Mutations in a minibinder against a YokE-like PH domain protein

The target is a YokE-like PH domain-containing protein from Terrisporobacter.

Target sequence: MKLCHFNYFLKENEKITFFTECKLKSITAFDILDTEGLLLASDRRLIFCKLIGDHPHLLQSYEYKYISSCCIKENGDDIYLYMKYNGDPIKIMGLDKPIYEDIINFISSGDKVNYNAL

Starting binder sequence: MKFKKKLSLPAIIFFLKRLRKKIRRAREKIKNKGFNKEKDFKRLKKLRQELKELLEQIKKISPEDQKKGLKEYNEALEEFLEAATEYKKKEAEQ

In silico complex, binder last:
Amino acid sequence: MKLCHFNYFLKENEKITFFTECKLKSITAFDILDTEGLLLASDRRLIFCKLIGDHPHLLQSYEYKYISSCCIKENGDDIYLYMKYNGDPIKIMGLDKPIYEDIINFISSGDKVNYNAL
Amino acid sequence: MKFKKKLSLPAIIFFLKRLRKKIRRAREKIKNKGFNKEKDFKRLKKLRQELKELLEQIKKISPEDQKKGLKEYNEALEEFLEAATEYKKKEAEQ
């Protein structure tokens, strides 16, 4: 996977600093996601997409300033990242614990994120 | 909007550009012209479904043309996500 494939939909001066494959589960009023894809972290948001051939199609964009309640949860052997985006719950799965910690650090260092108690 | 036959790339681009205009009007209405939780929800849900249907059309065209279709689709989806954020902000203010 080459990062240059994503440049044409990035914002001005936006740079991707990290990417990984994961599974994402999100149920909102307008959309339901429960699928594998690529998670990218930039200086201002998380981006979730899939490929058609070599070309990404966007599924979700999570600006760090709207992310809250971000924490690592463990359910038996499963470790996942829970967060809320505009109040909607999101589950990121299929990663090792250090990767979830990296994602939390990107979210915290991008903009001022106000965590609410879970 | 359901399509019974394959669309050409120019038709897909035309429908995506039209859909982007509808998305921008929906966001403007939510932001500035009197938020209505039920009506604005139904409008956005329909717009999201139309985007999904156009994405399925993009999957059916040649790989060479898919790049151009996906560029327009990704821009439309970005605009939809902004409208959805505006909806969620207005919903929280009630």
């Amino acid at each position: 996977m080459k990062l240059c494939h994503f440049n044409y939909f990035l914002k001005e001066n936006e740079k991707i600093t990290f990417f990984t494959e994961c599974k994402l589960k999100s149920i909102t009023a307008f959309d339901i996601l429960d699928t594998e894809g690529l998670l990218l972290a930039s200086d201002r948001r998380l981006i979730f997409c899939k490929l058609i051939g070599d070309h990404p199609h966007l599924l979700q964009s999570y600006e760090y300033k709207y992310i809250s309640s971000c924490c690592i949860k463990e359910n038996g052997d499963d470790i996942y990242l829970y967060m809320k985006y505009n109040g909607d719950p999101i589950k990121i799965m299929g990663l090792d614990k250090p990767i979830y910690e990296d994602i939390i650090n990107f979210i915290s260092s991008g903009d001022k994120v106000n965590y609410n108690a879970l | 909007m359901k399509f019974k036959k394959k669309l050409s790339l120019p038709a897909i681009i035309f429908f995506l550009k039209r859909l982007r205009k509808k998305i921008r009007r929906a966001r403007e209405k939510i932001k500035n012209k009197g938020f209505n939780k039920e009506k604005d929800f139904k409008r956005l849900k329909k717009l999201r479904q139309e985007l999904k249907e156009l994405l399925e059309q993009i999957k059916k065209i040649s790989p060479e043309d898919q790049k151009k279709g996906l560029k327009e689709y990704n821009e439309a989806l970005e605009e939809f996500l902004e409208a959805a954020t505006e909806y969620k902000k207005k919903e929280a203010e009630q």

All structures and binding outcomes here are computed predictions that no experiment has checked.

Design 1. When L77M is applied to the starting binder, binding is predicted to strengthen. On the binder's third helix, leucine and methionine both lie against L58 and L59 in a target strand. The longer, more flexible methionine may fit this hydrophobic patch better, though other contacts shift too, with binder L81 reaching target L58. L77M is carried forward in the running best.

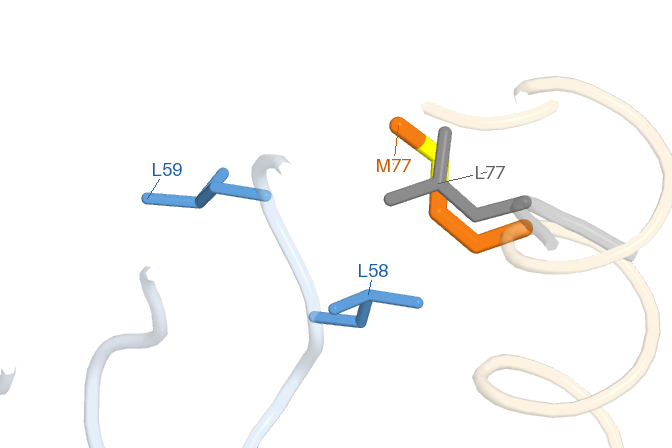
L77M beside target L58 and L59, with the old side chain in gray, the new one in orange and target residues in blue. The close-ups each come from a single predicted structure, whose polar contacts are dashed; only those that persist from model to model count as bonds in the text.

Design 2. In silico, the N74I/F80L variant's affinity falls far below that of the running best. Binder N74 hydrogen-bonds to the backbone of target P56 and L58, whereas isoleucine only rests against target Y8 and F9. Further along helix 3, leucine loses the contact that F80 makes with target F30. Either loss could explain the drop, and both mutations are discarded.

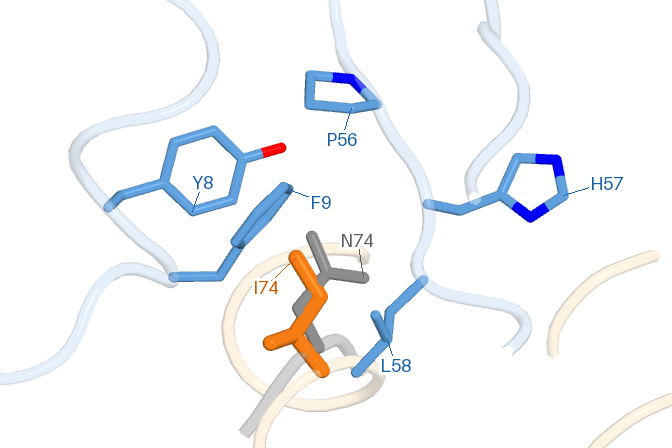
N74I with target Y8, F9, P56, H57 and L58.

Design 3. If Y73H/K88R is engineered into this binder, the target is expected to find it an essentially unchanged partner. On helix 3, the smaller histidine only grazes target H57, where tyrosine sits against it. Arginine keeps the lysine's salt bridge to target D88 and its contact with target N86, suggesting that either positive side chain serves. Neither mutation is kept.

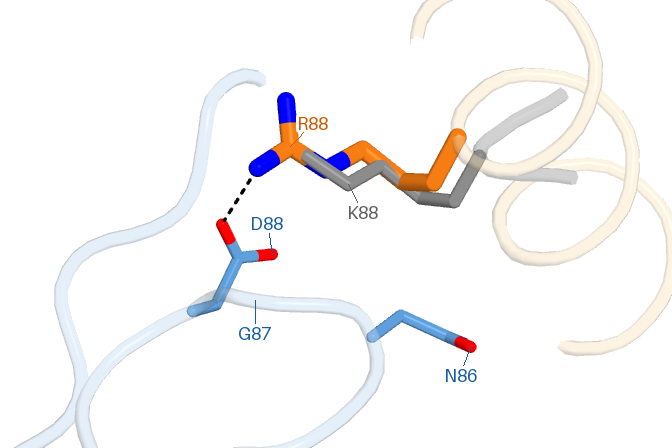
K88R with target N86, G87 and D88.

Design 4. Against the running best, the L44I/K67A variant roughly ties on predicted affinity. On helix 2, isoleucine meets target F30 as leucine does. On helix 3, alanine still touches target H55 but gives up the lysine's contact with target Y8. Binder F80 also leaves target F30, at no evident net cost. The running best stands.

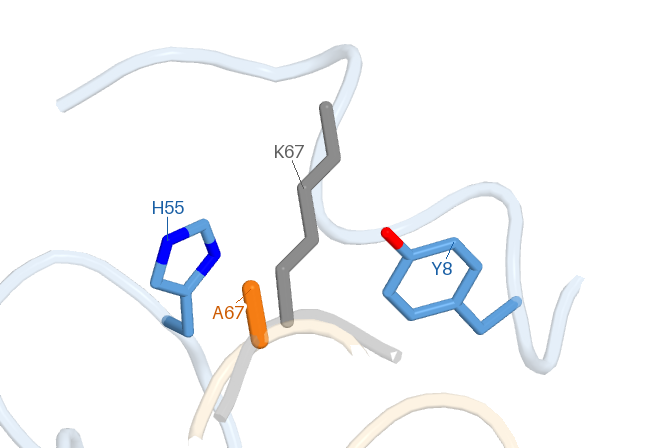
K67A with target Y8 and H55.

Design 5. Relative to the running best, E78Q is predicted to bind about the same. The helix 3 glutamate forms salt bridges with target K11 and R45 and touches target L58, while glutamine offers just a hydrogen bond to that arginine. The negative charge therefore seems dispensable, at least while a polar contact remains. E78 stays.

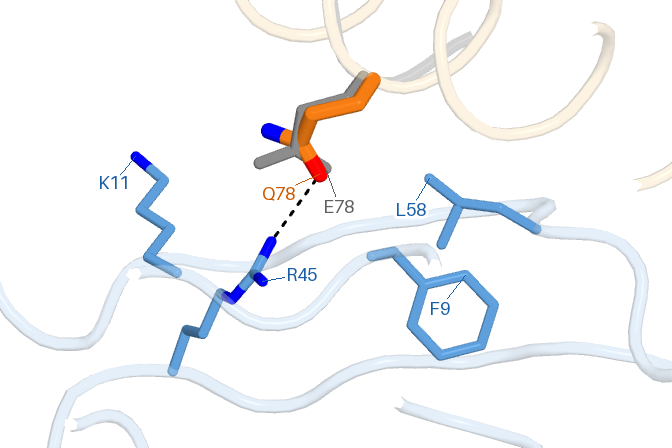
E78Q with target F9, K11, R45 and L58.

Design 6. Should G69A/T85D be made, recognition of the target is predicted to improve. Late in helix 3, threonine leans on target Y66. Aspartate instead touches target Y85 and hydrogen-bonds to target Y85 and N86, which may outweigh the like charge of nearby target E63. Binder position 69 has no lasting target contact before or after, but alanine could steady the helix. The two effects cannot be separated, and both mutations are carried forward.

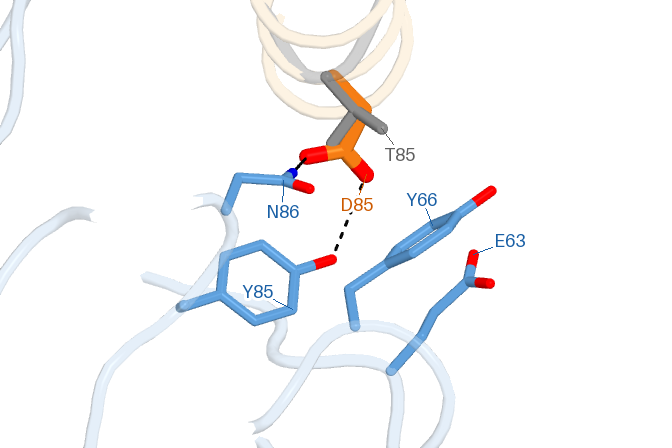
T85D with target E63, Y66, Y85 and N86.

Design 7. When Y87W is applied, modelled binding persists largely unchanged. Both aromatic side chains reach from helix 3 to target F30, and the larger tryptophan finds no additional partner. Tyrosine appears sufficient and is retained.

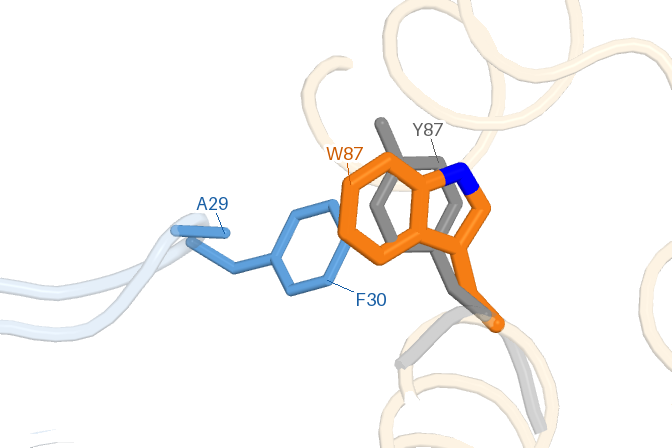
Y87W with target A29 and F30.

Design 8. In silico, the F80H/D85V variant's affinity is on par with the running best. Histidine preserves the ring contact with target F30. Valine trades the aspartate's hydrogen bonds for contact with target Y66, and binder M77 slips off target L59. Relief of the repulsion near target E63 may offset these losses. Neither mutation is adopted.

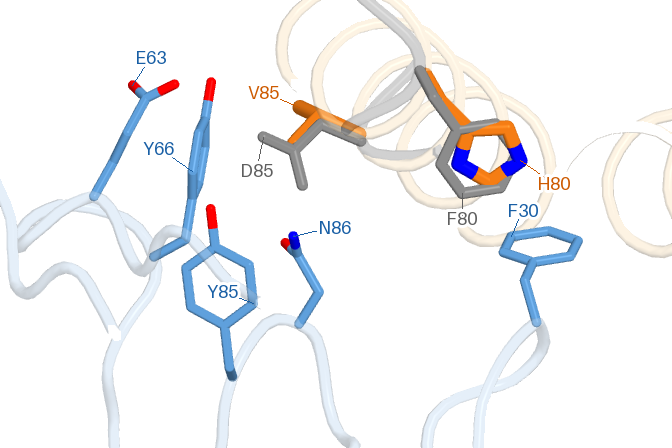
D85V and F80H with target F30, E63, Y66, Y85 and N86.

Design 9. If N74D is engineered into this binder, the target is expected to find it a looser partner. Aspartate keeps the hydrogen bond to the target L58 backbone and adds one to target Y8, but loses the bond to the target P56 backbone. Asparagine's amide can donate to a backbone carbonyl, which neither aspartate nor the isoleucine of design 2 can do. That plausibly matters more than the added contacts, and N74 stays.

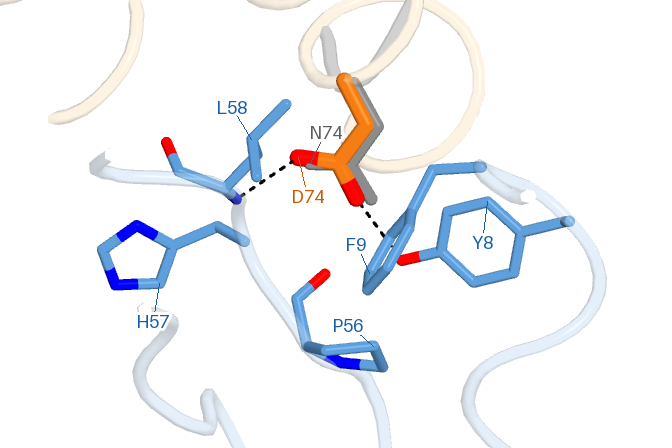
N74D with target Y8, F9, P56, H57 and L58.

Design 10. Against the running best, the K45R/L81Q variant loses on computed affinity. Binder L81 lies across target L58, Q60 and S61, whereas glutamine only brushes the last two. On helix 2, arginine keeps little of the lysine's contact with target F30. Losing hydrophobic cover over the target strand is a likely cause, although neither mutation is tested alone. Both are dropped.

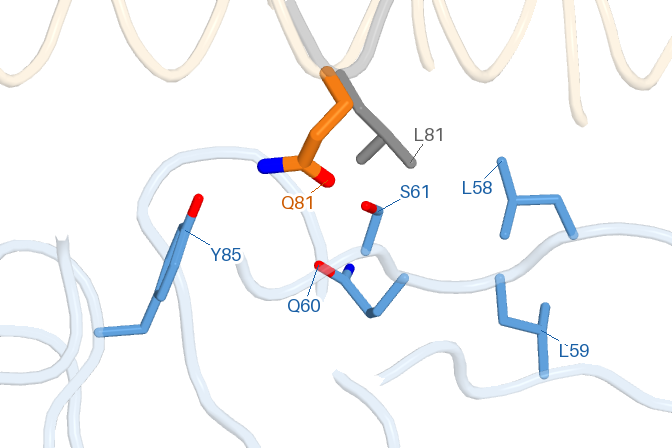
L81Q with target L58, L59, Q60, S61 and Y85.

Design 11. Relative to the running best, L47R/K89L is predicted to bind better. Near the end of helix 3, K89 has no stable target contact, while leucine settles against target Y66, a suitable ring for a nonpolar partner. Position 47 on helix 2 makes no lasting contact as either leucine or arginine. The new packing is the visible explanation, but an indirect effect of L47R remains possible. Both mutations join the running best.

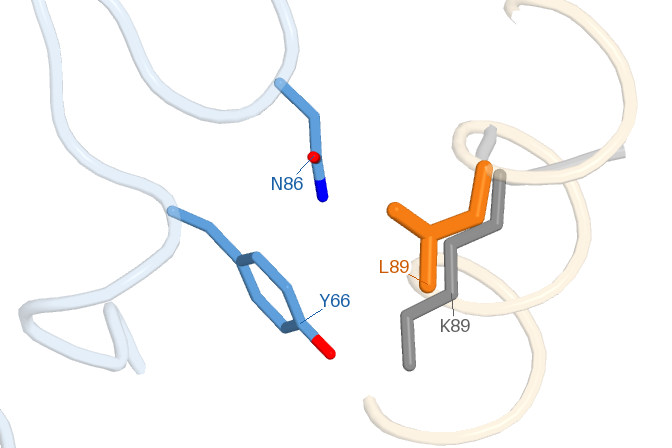
K89L with target Y66 and N86.

Design 12. Should Y73H be made alone, recognition of the target is expected to continue much as before. Histidine loses the tyrosine's contact with target H57, and binder Q66 parts from target I52. Together with design 3, this suggests that the tyrosine's packing contributes little. The mutation is not kept.

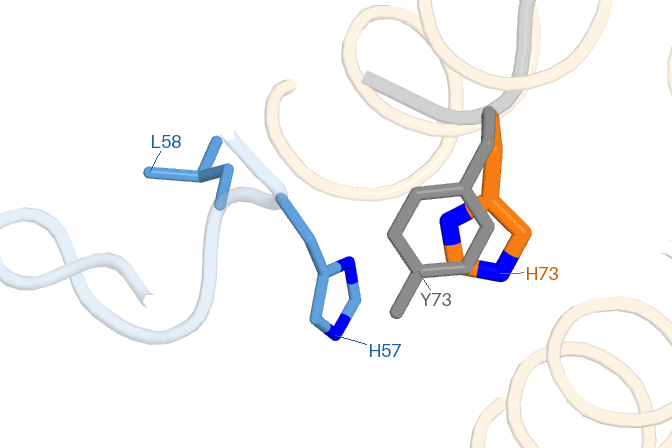
Y73H with target H57 and L58.

Design 13. When L55Y/Y73W is applied, predicted binding stays about level. Both larger rings still meet target H57, but target I52 loses contact with binder positions 55, 59 and 66. Binder N74 meanwhile gains contacts, including a hydrogen bond to target Y8. The extra bulk seems to rearrange the interface without net benefit, and the running best is unchanged.

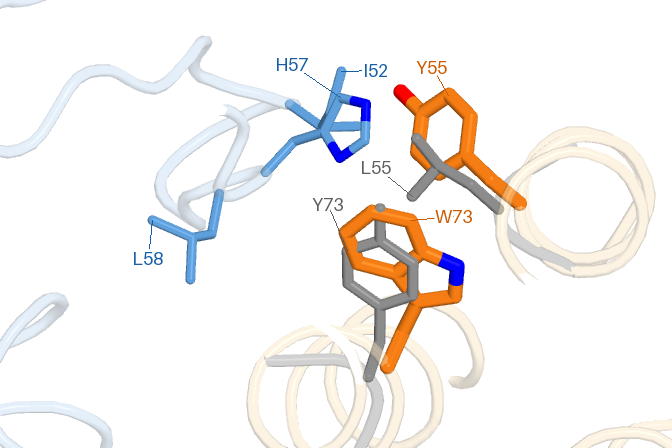
L55Y and Y73W with target I52, H57 and L58.

Design 14. In silico, the K59E/D85A variant's affinity declines relative to the running best. On helix 2, glutamate touches target I52 as lysine does. Alanine gives up the hydrogen bonds to target Y85 and N86 and the packing against target Y66 and Y85. Unlike the valine of design 8, it may be too small to offer anything in exchange, though the charge reversal at binder position 59 could also contribute. Both are discarded.

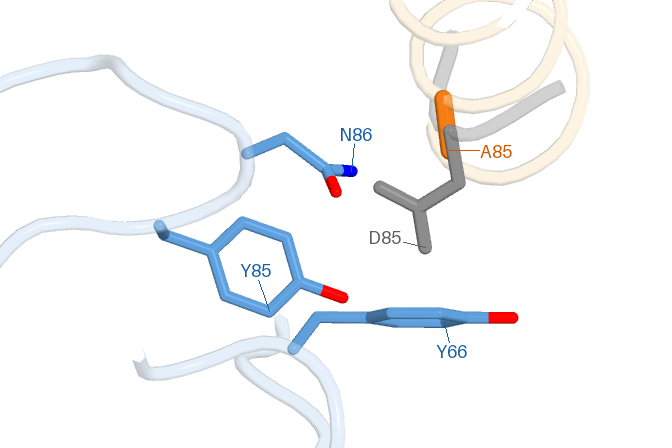
D85A with target Y66, Y85 and N86.

Design 15. If L70R/L89V is engineered into this binder, the target is predicted to hold it more loosely. Binder L70, early in helix 3, sits against target I52 and H55. Arginine leaves the isoleucine and hydrogen-bonds to target Y8 and H55. Valine still reaches target Y66. The new polar contacts may not repay the lost hydrophobic one, or the shorter valine may pack less well. Both leucines stay.

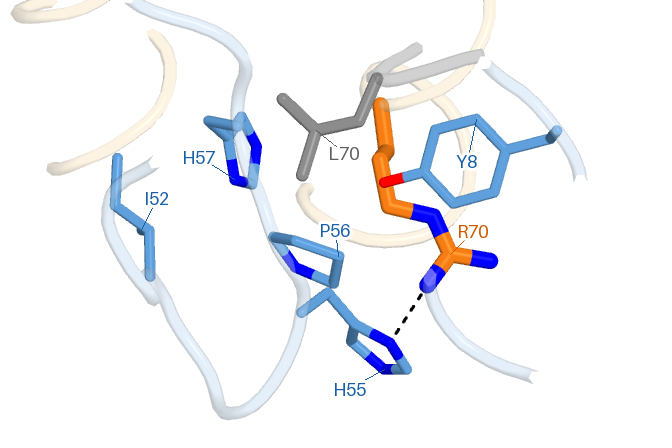
L70R with target Y8, I52, H55, P56 and H57.

Design 16. Against the running best, the I12V/L55A variant about ties on modelled affinity. Position 12, on helix 1, has no lasting target contact with either side chain. On helix 2, alanine keeps the leucine's contact with target H57 but loses target I52, which binder I58 now touches. Neither mutation is carried forward.

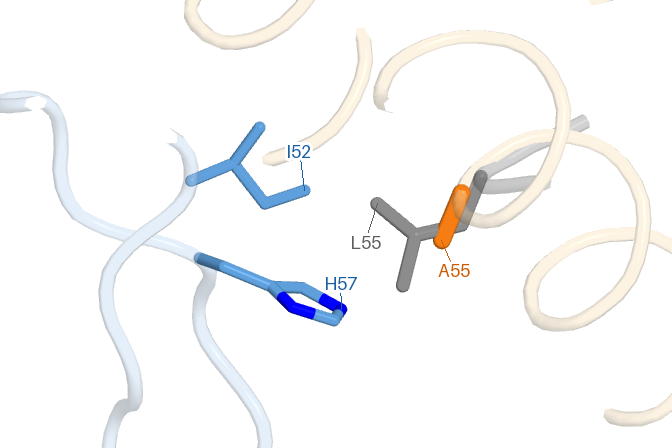
L55A with target I52 and H57.

Design 17. Relative to the running best, L55A alone is expected to bind much the same. The contacts shift as in design 16, so I12V appears silent. Binder I58 takes over at target I52, while binder L70 touches target H57 and binder Y73 hydrogen-bonds to it. These neighbours seem to compensate for the smaller side chain. L55 is retained.

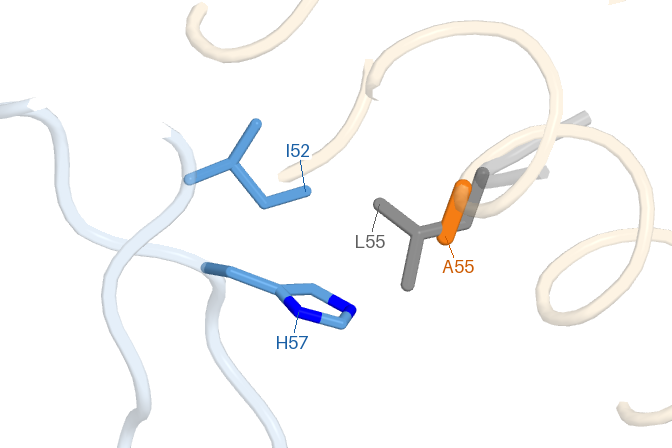
L55A beside target I52 and H57.

Design 18. Should K67L/M77Y be made, recognition of the target is predicted to deteriorate. Leucine keeps the lysine's contact with target H55 and adds target Y8. Tyrosine covers target L58 and L59 as methionine does and hydrogen-bonds to the latter's backbone, while binder Q66 loses target I52. With contacts mostly gained, they do not readily explain the decline. Both mutations are dropped.

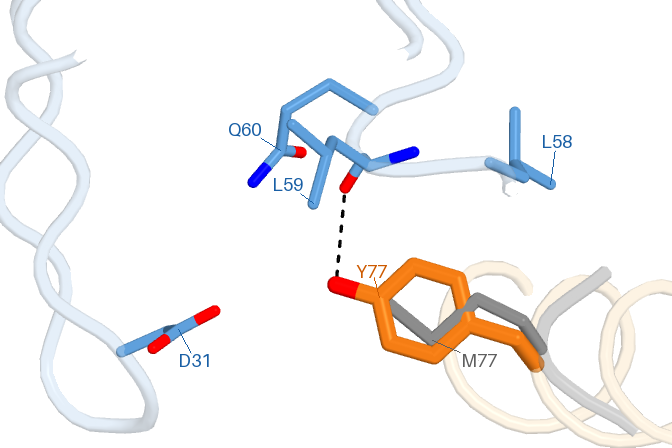
M77Y with target D31, L58, L59 and Q60.

The best overall is design 11, which carries L47R/G69A/L77M/T85D/K89L. It is predicted to bind far better than the starting binder, and its interface is modelled with confidence.

Final binder sequence: MKFKKKLSLPAIIFFLKRLRKKIRRAREKIKNKGFNKEKDFKRLKKRRQELKELLEQIKKISPEDQKKALKEYNEAMEEFLEAADEYKLKEAEQ

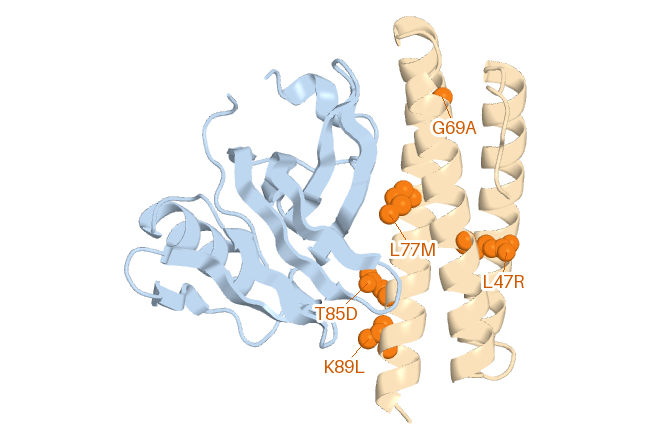
The whole final complex, with the target in pale blue, the binder in pale orange and side chains that differ from the start as orange spheres.

The predictions favor a binder that lays helix 3 along the target strand from H55 to S61. At its centre they favor asparagine at binder position 74 for backbone hydrogen bonds, and methionine at 77 against target L58 and L59, the only gain traced to a single mutation. Paired mutations suggest leucines at binder positions 70, 81 and 89, the last against target Y66. Binder position 85 appears to need either hydrogen bonds, as from aspartate, or nonpolar packing, as from valine.

Around this core, binder F41, L44, F80, A84 and Y87 give target F30 a hydrophobic surround. Binder R48 and K52 form salt bridges to target D31, though neither is varied, and lysine or arginine at binder position 88 pairs with target D88. Binder positions 55, 73, 78 and 87 tolerate the substitutions tried without predicted gain.

The predictions argue most directly against replacing binder N74. With less certainty, since each comes with a second mutation, they also disfavor arginine at binder position 70, tyrosine at 77, glutamine at 81 and alanine at 85.